# Swapping side chains on a nanobody against an MmcQ/YjbR protein

The target is an MmcQ/YjbR family DNA-binding protein from Alphaproteobacteria.

Target sequence: MTRDEFRTLALSFAGTTQAPHFDRTAFKAKRIFATLAADGRSANLLLTPEEQEFFSAVNPAGFRRLANKWGDQGWTCATLADVDAGLMRDVLAKAWHLASPSKPVRPRRK

Starting nanobody, numbered sequentially rather than by an antibody scheme: QVQLVESGGGLVQAGGSLRLSCAASGSLSDSDIAGWYRQAPGKQRELVAAILSKGRIFYADSVKGRFTLSRDNAKNTVYLQMNSLKPEDTAVYYCNVHGSRPYWGQGTQVTVSS

This is the structural model for those sequences.
């Protein structure tokens, strides 16, 4: 997928905003769950270690762990050209969920 | 809290078939990723097959065309149909669900004799 497709998809999750973050663009709910590289070729994603293992197995060309303590905790790099929009939606949904507050769900009024 | 119970493992000759079941004690969300891993002695576990959101299914290259993953939402159960089994399919098979946290079954042994 392209950088513009990634940006649009990340911002589609409820309560998500974007802002500069060092040399990257950050996408934030309660906390940052994704960052987009300046060259628009890769994104870093907040996943659990088990989610990182899972998506790296599903698409080893598209995903790799970061080679640092953030990667040990689940932060994962995606090469945008090697990940389709459907798979990226699944990954971003997990990342967004980790970055969202846990609150009781109230029934909606009619 | 979700508890997962695997069943259907056993001993089978090469070329045979087995059907694994993974029954969940609680409701699974449509957004939950469910699937099967396997681990042979002395090897790292590997993802075999998974159902992603919106019913997308992943298969490892080593099992494509031989294994079929399905889900019965009414029974909260995930099935792995394993056909044309090979000795290299011998492993403990683990059911896994990625909800708000990971849930694992205790595993079921599959042994394929030559």
């Amino acid at each position: 997928m392209t950088r513009d497709e990634f940006r649009t998809l990340a911002l589609s999750f409820a309560g998500t905003t974007q802002a500069p973050h060092f040399d990257r663009t950050a996408f934030k709910a309660k906390r940052i769950f994704a960052t987009l590289a300046a060259d628009g070729r890769s994104a870093n994603l907040l996943l659990t270690p088990e989610e990182q293992e899972f998506f790296s197995a599903v698409n080893p060309a598209g995903f790799r762990r970061l080679a640092n303590k953030w990667g040990d905790q689940g932060w994962t790099c995606a090469t945008l050209a090697d990940v389709d929009a459907g798979l990226m939606r699944d990954v971003l949904a997990k990342a967004w969920h980790l970055a969202s507050p846990s609150k009781p769900v109230r029934p909606r009024r009619k | 809290q979700v508890q997962l119970v695997e069943s259907g493992g056993g001993l089978v000759q090469a070329g045979g078939s087995l059907r694994l079941s993974c029954a969940a004690s609680g409701s699974l969300s449509d957004s939950d990723i469910a699937g099967w891993y396997r681990q042979a002695p002395g090897k790292q576990r590997e993802l075999v097959a998974a159902i992603l959101s919106k019913g997308r299914i992943f298969y490892a290259d080593s099992v494509k065309g031989r294994f079929t993953l399905s889900r019965d939402n009414a029974k909260n159960t995930v099935y792995l149909q394993m056909n044309s089994l090979k000795p290299e399919d011998t492993a403990v098979y683990y059911c896994n669900v990625h909800g708000s946290r990971p849930y694992w079954g205790q595993g079921t042994q599959v042994t394929v004799s030559s």

All structures and binding effects described here come from computation, not measurement.

## 1. R56Y

The first candidate makes the swap R56Y in the nanobody's CDR2 loop and ranks far worse than the starting design. R56 forms a salt bridge with target D84 and lies against G86 and L87, whereas tyrosine finds no lasting contact. A neutral ring cannot replace arginine's positive charge, which probably accounts for part of the drop. The starting sequence remains the working design.

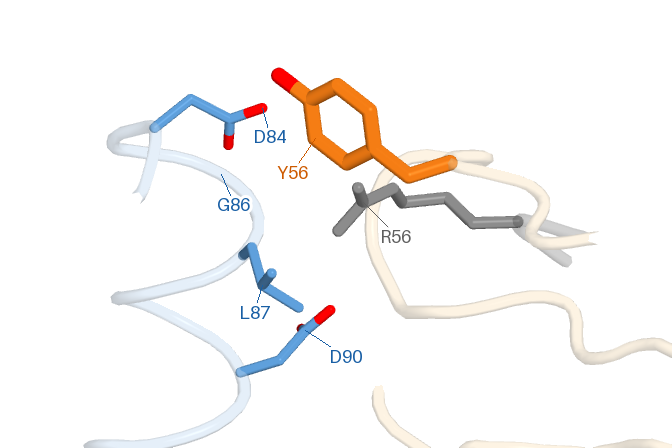
R56Y is shown with the old side chain in gray, the new one in orange, and target D84, G86, L87 and D90 in blue. Each close-up shows one of several predicted models, with close polar atoms joined by dashes; the discussion ignores those that don't recur across predictions.

## 2. L52N and F58L

Two CDR2 swaps, L52N and F58L, are together computed to be strongly unfavorable. In the working design, L52 touches target F54 and D90, while F58 rests on target A57 and V58. The candidate docks differently: N52 hydrogen-bonds to the backbone of target F54 and touches F54 and V58, while L58 moves to target F54 and F55. Losing hydrophobic bulk may unsettle the original fit, but neither swap can be blamed alone. Both are dropped.

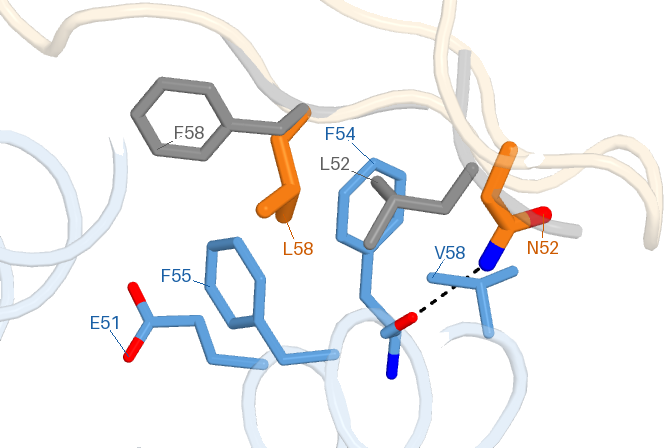
L52N and F58L appear near target E51, F54, F55 and V58, with the old binder overlaid on the new pose.

## 3. I33T and L52I

Pairing I33T in CDR1 with L52I in CDR2 is predicted to be neutral. I33 reaches target F54, F55 and K94, but the smaller threonine keeps only F54. Meanwhile, I52 retains leucine's contacts and adds target V58. Elsewhere, binder Y37 meets target E53, and binder K54 no longer sits near target R89. Gains and losses may cancel out, and the working design stays as it is.

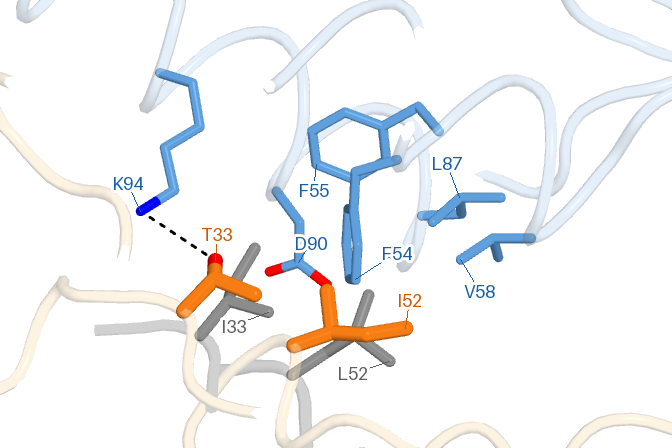
I33T and L52I are drawn with target F54, F55, V58, L87, D90 and K94.

## 4. K54G

With K54G in CDR2, the candidate scores below the working design. Binder K54 sits close to target R89, another positive charge, and glycine makes no stable contact there. Removing a repulsion would ordinarily be expected to help, so the contacts do not explain this result. Glycine may make the loop too flexible. The lysine stays.

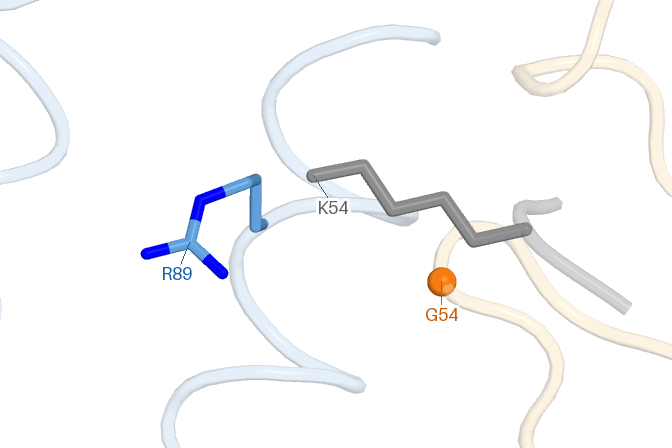
The K54G swap is shown beside target R89.

## 5. I33V and R56G

The combination of I33V in CDR1 and R56G in CDR2 underperforms badly in silico. The candidate cannot be placed reliably on the target, so its contacts are unknown. Valine shortens a side chain that meets target F54, F55 and K94, and glycine removes the charge that pairs with target D84. Either loss could matter, and neither swap is kept.

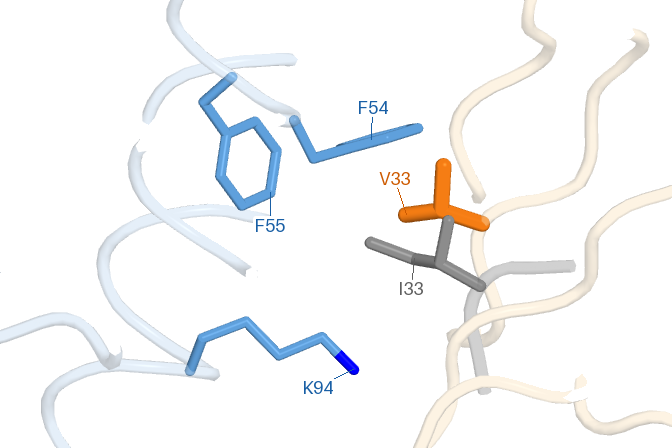
The I33V swap is shown with target F54, F55 and K94.

## 6. L52F and S53E

Neighboring CDR2 swaps, L52F and S53E, give a candidate that ranks worse. The ring at 52 keeps target F54 and D90 and extends to F55, V58 and L87, while binder H98 also picks up target F54. However, S53 loses its hydrogen bond to target D90, which the new glutamate only grazes. Placing one acid near another may outweigh the extra packing, though the two effects are not separated. The pair is discarded.

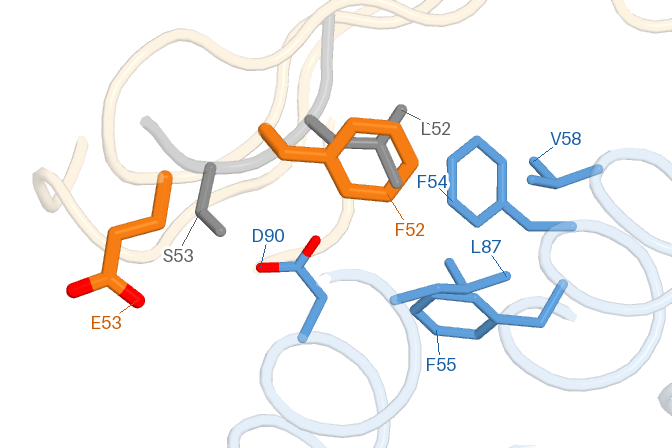
L52F and S53E are drawn among target F54, F55, V58, L87 and D90.

## 7. S53Y

On its own, S53Y in CDR2 is predicted to be strongly deleterious. Tyrosine lies against target R89 and D90 and makes a backbone hydrogen bond to D90, but serine's side-chain bond is gone. The like-charge pairing of binder K54 and target R89 also disappears, without rescuing the candidate. Together with candidate 6, this suggests that a small hydrogen-bond donor suits this spot better than a large side chain. S53 stays.

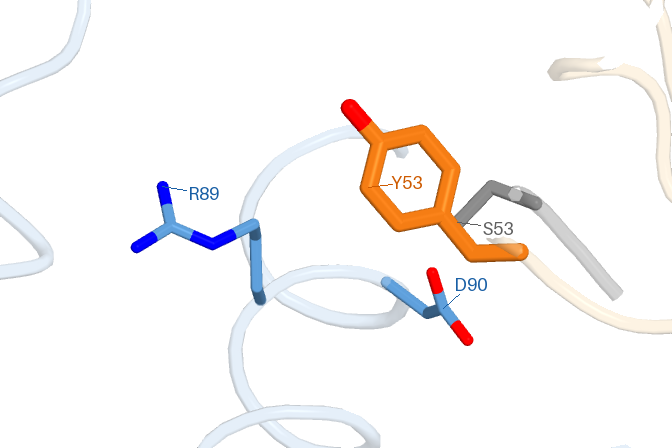
S53Y is shown next to target R89 and D90.

## 8. F58W and H98F

This candidate carries F58W in CDR2 and H98F in CDR3, and it outperforms the working design in silico. W58 still covers target A57 and V58, and it adds a hydrogen bond to the V58 backbone. Tryptophan has a ring NH to donate, which phenylalanine lacks.

F98 preserves histidine's contact with target E50 and its backbone hydrogen bond to K94, while also reaching target E51 and F54. Binder I33 gains a contact with target D90 as well. Both new rings plausibly improve the fit against the target's helices, but their shares of the gain are unknown. Both enter the working design.

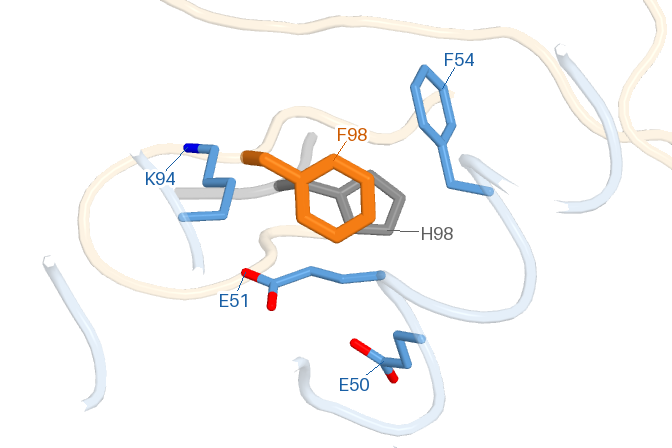
H98F is shown with target E50, E51, F54 and K94.

## 9. G99S

G99S in CDR3 ranks about level with the new working design. Glycine and serine both make a backbone hydrogen bond to target K94, and the added hydroxyl finds no partner on the target. A main-chain interaction may simply be indifferent to so small an addition. G99 is retained.

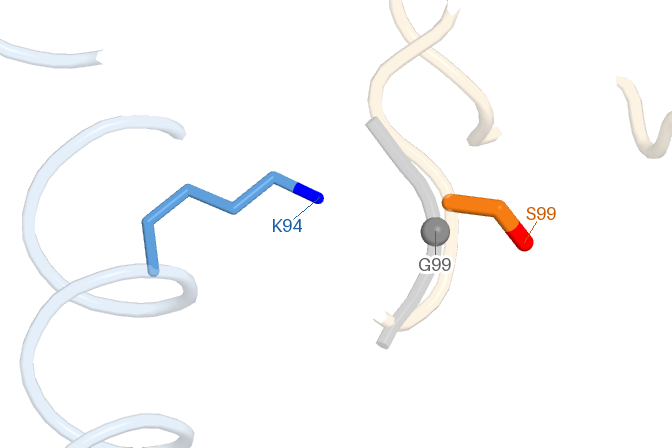
G99S is drawn beside target K94.

## 10. R56Q

Back in CDR2, R56Q is computed to be unfavorable. Arginine's salt bridge to target D84 is lost, and glutamine settles into no consistent contact. Glutamine is fairly long and polar but uncharged, so polarity alone seems insufficient. The tyrosine and glycine candidates also fit a preference for positive charge here, and R56 stays.

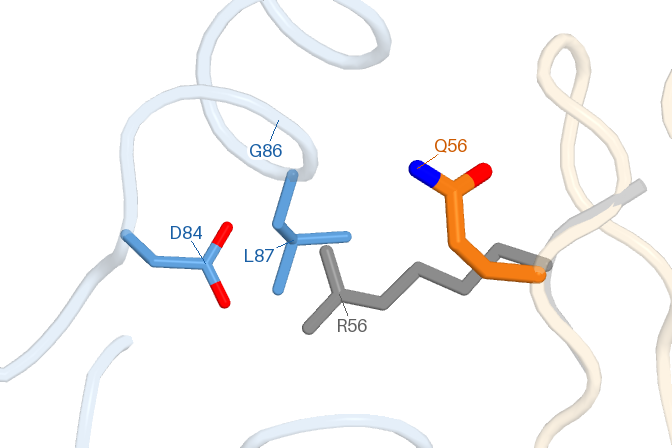
R56Q appears with target D84, G86 and L87.

## 11. I33L

The CDR1 swap I33L is predicted to be beneficial. Both isomers touch target F54, F55, D90 and K94, so no new partner explains the gain. Leucine branches one carbon farther from the backbone, which may let it settle more comfortably against the target's aromatic rings. L33 joins W58 and F98 in the working design.

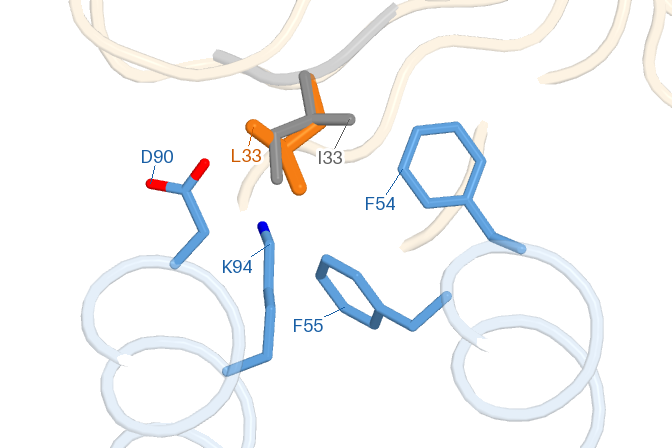
I33L is shown against target F54, F55, D90 and K94.

## 12. L52S

A candidate with L52S in CDR2 scores far below the working design. L52 rests against target F54, and with serine in its place no trustworthy binding arrangement emerges. A small polar residue probably leaves this hydrophobic surface poorly covered. That reading fits the earlier paired swaps, in which the candidate with isoleucine holds level and the one with asparagine falls sharply. Leucine is kept.

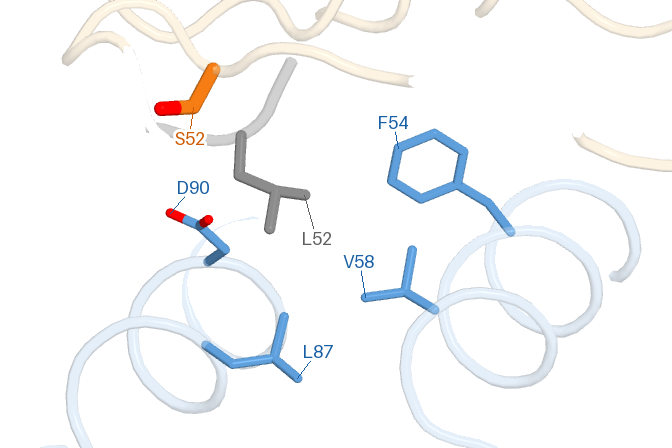
The L52S variant is overlaid on the earlier design's pose, with target F54, V58, L87 and D90.

## 13. G99A

G99A in CDR3 is predicted to be neutral. The backbone hydrogen bond to target K94 persists. Elsewhere, binder R45 gains packing against target E53 and binder L52 reaches target V58, with no clear effect on the ranking. As with serine, position 99 appears to tolerate a small side chain without profiting from it, and glycine remains.

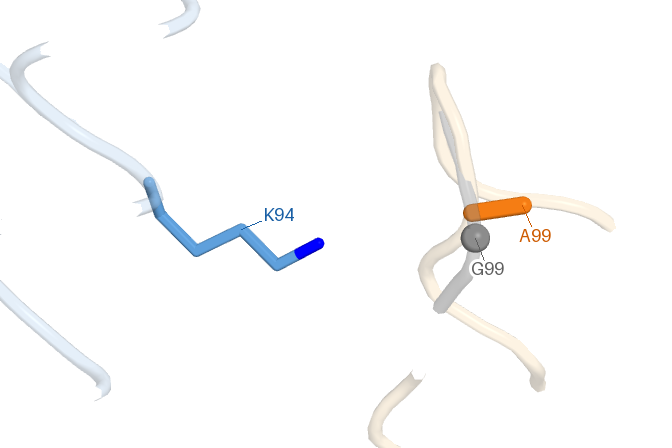
G99A is shown alongside target K94.

## 14. L33W

Making the swap L33W in CDR1 yields a candidate that ranks far worse. Tryptophan touches the same target residues as leucine: F54, F55, D90 and K94. The contacts alone therefore do not explain the fall, but the much larger, rigid ring system may crowd the interface. The swap is rejected.

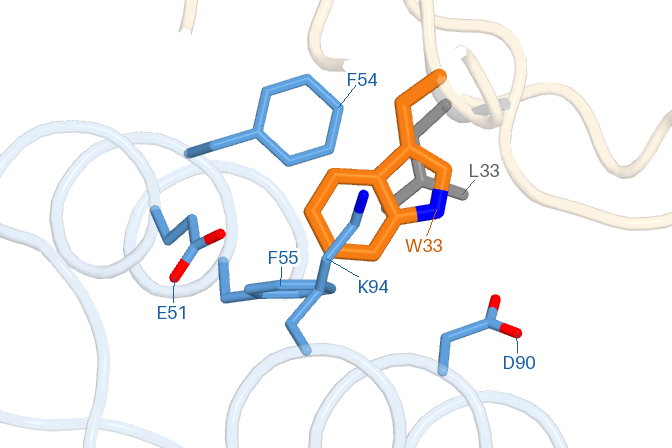
L33W is drawn with target E51, F54, F55, D90 and K94.

## 15. L33F

At the same CDR1 position, L33F underperforms the working design in silico. Phenylalanine keeps leucine's target partners, but binder F98 loses its backbone hydrogen bond to target K94. A ring at 33 may push nearby residues out of place, which would fit the larger penalty for the bulkier tryptophan. L33 stays.

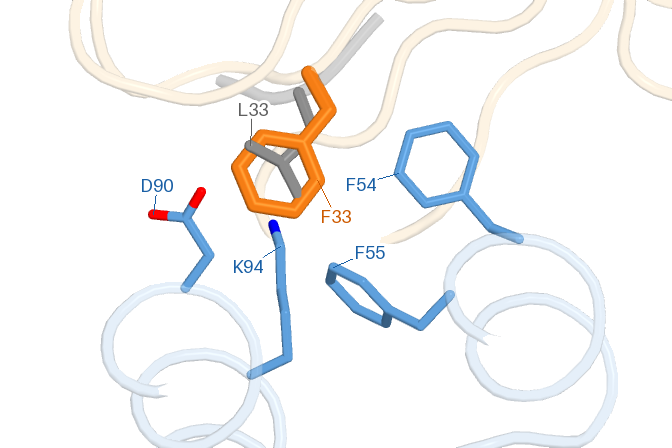
L33F appears among target F54, F55, D90 and K94.

## 16. P102A

P102A in CDR3 scores above the working design. Proline and alanine both lean against target E50, so the contacts offer no explanation. Releasing proline's constraint on the backbone may let the loop sit more naturally. The swap is carried forward.

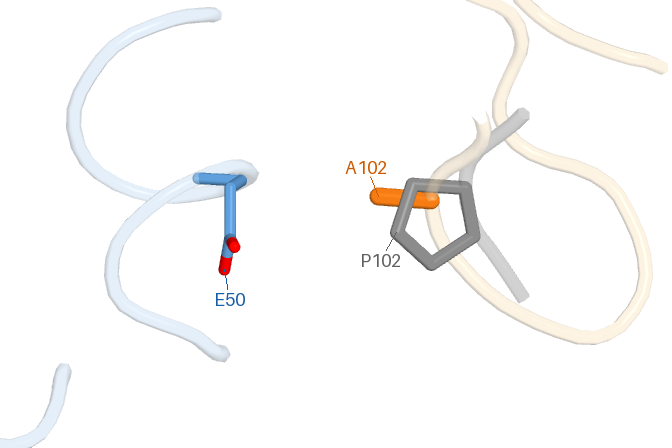
P102A is shown beside target E50.

## The resulting design

Candidate 16 is the best design overall. It carries I33L, F58W, H98F and P102A, ranks far better than the start, and has a confidently predicted interface.

Final sequence: QVQLVESGGGLVQAGGSLRLSCAASGSLSDSDLAGWYRQAPGKQRELVAAILSKGRIWYADSVKGRFTLSRDNAKNTVYLQMNSLKPEDTAVYYCNVFGSRAYWGQGTQVTVSS

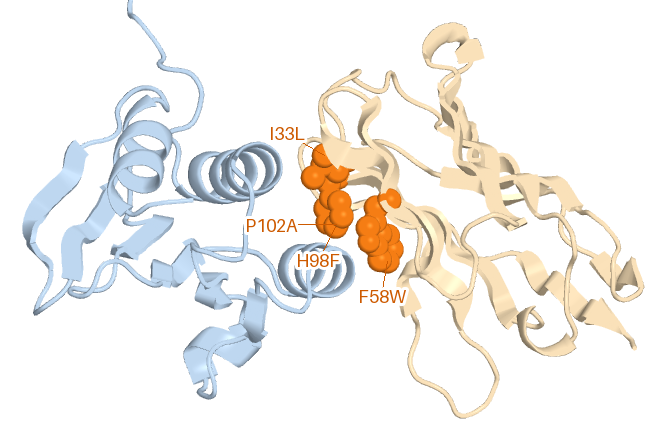
The whole final complex shows the target in pale blue and the binder in pale orange, with side chains that differ from the start as orange spheres.

## What this target wants from a binder

The predictions favor hydrophobic coverage of the helical surface around target F54. In the final model, binder L33, L47, A50, L52 and F98 all touch that ring. Leucine fares best of the residues tried at 33, and a branched aliphatic side chain appears to suit 52. The aromatics W58 and F98 are favored as a pair, with W58 covering target A57 and V58 and F98 extending to target E50 and E51.

Around this patch, the predictions favor matching the target's acids: a positive arginine at 56 for D84, and a small hydrogen-bonding serine at 53 for D90. Framework residues Y37 and R45 meet target E53, and binder S100 makes a backbone hydrogen bond to target H97, though no swap tests these positions. In CDR3, alanine is preferred to proline at 102, while glycine, alanine and serine rank alike at 99.

The predictions argue against aromatic rings at binder position 33, small polar residues at 52, bulky replacements at 53, glycine at 54 and loss of the charge at 56. Touching more of the target is not enough to raise a candidate's rank, and side chains with identical partners can differ widely in predicted binding.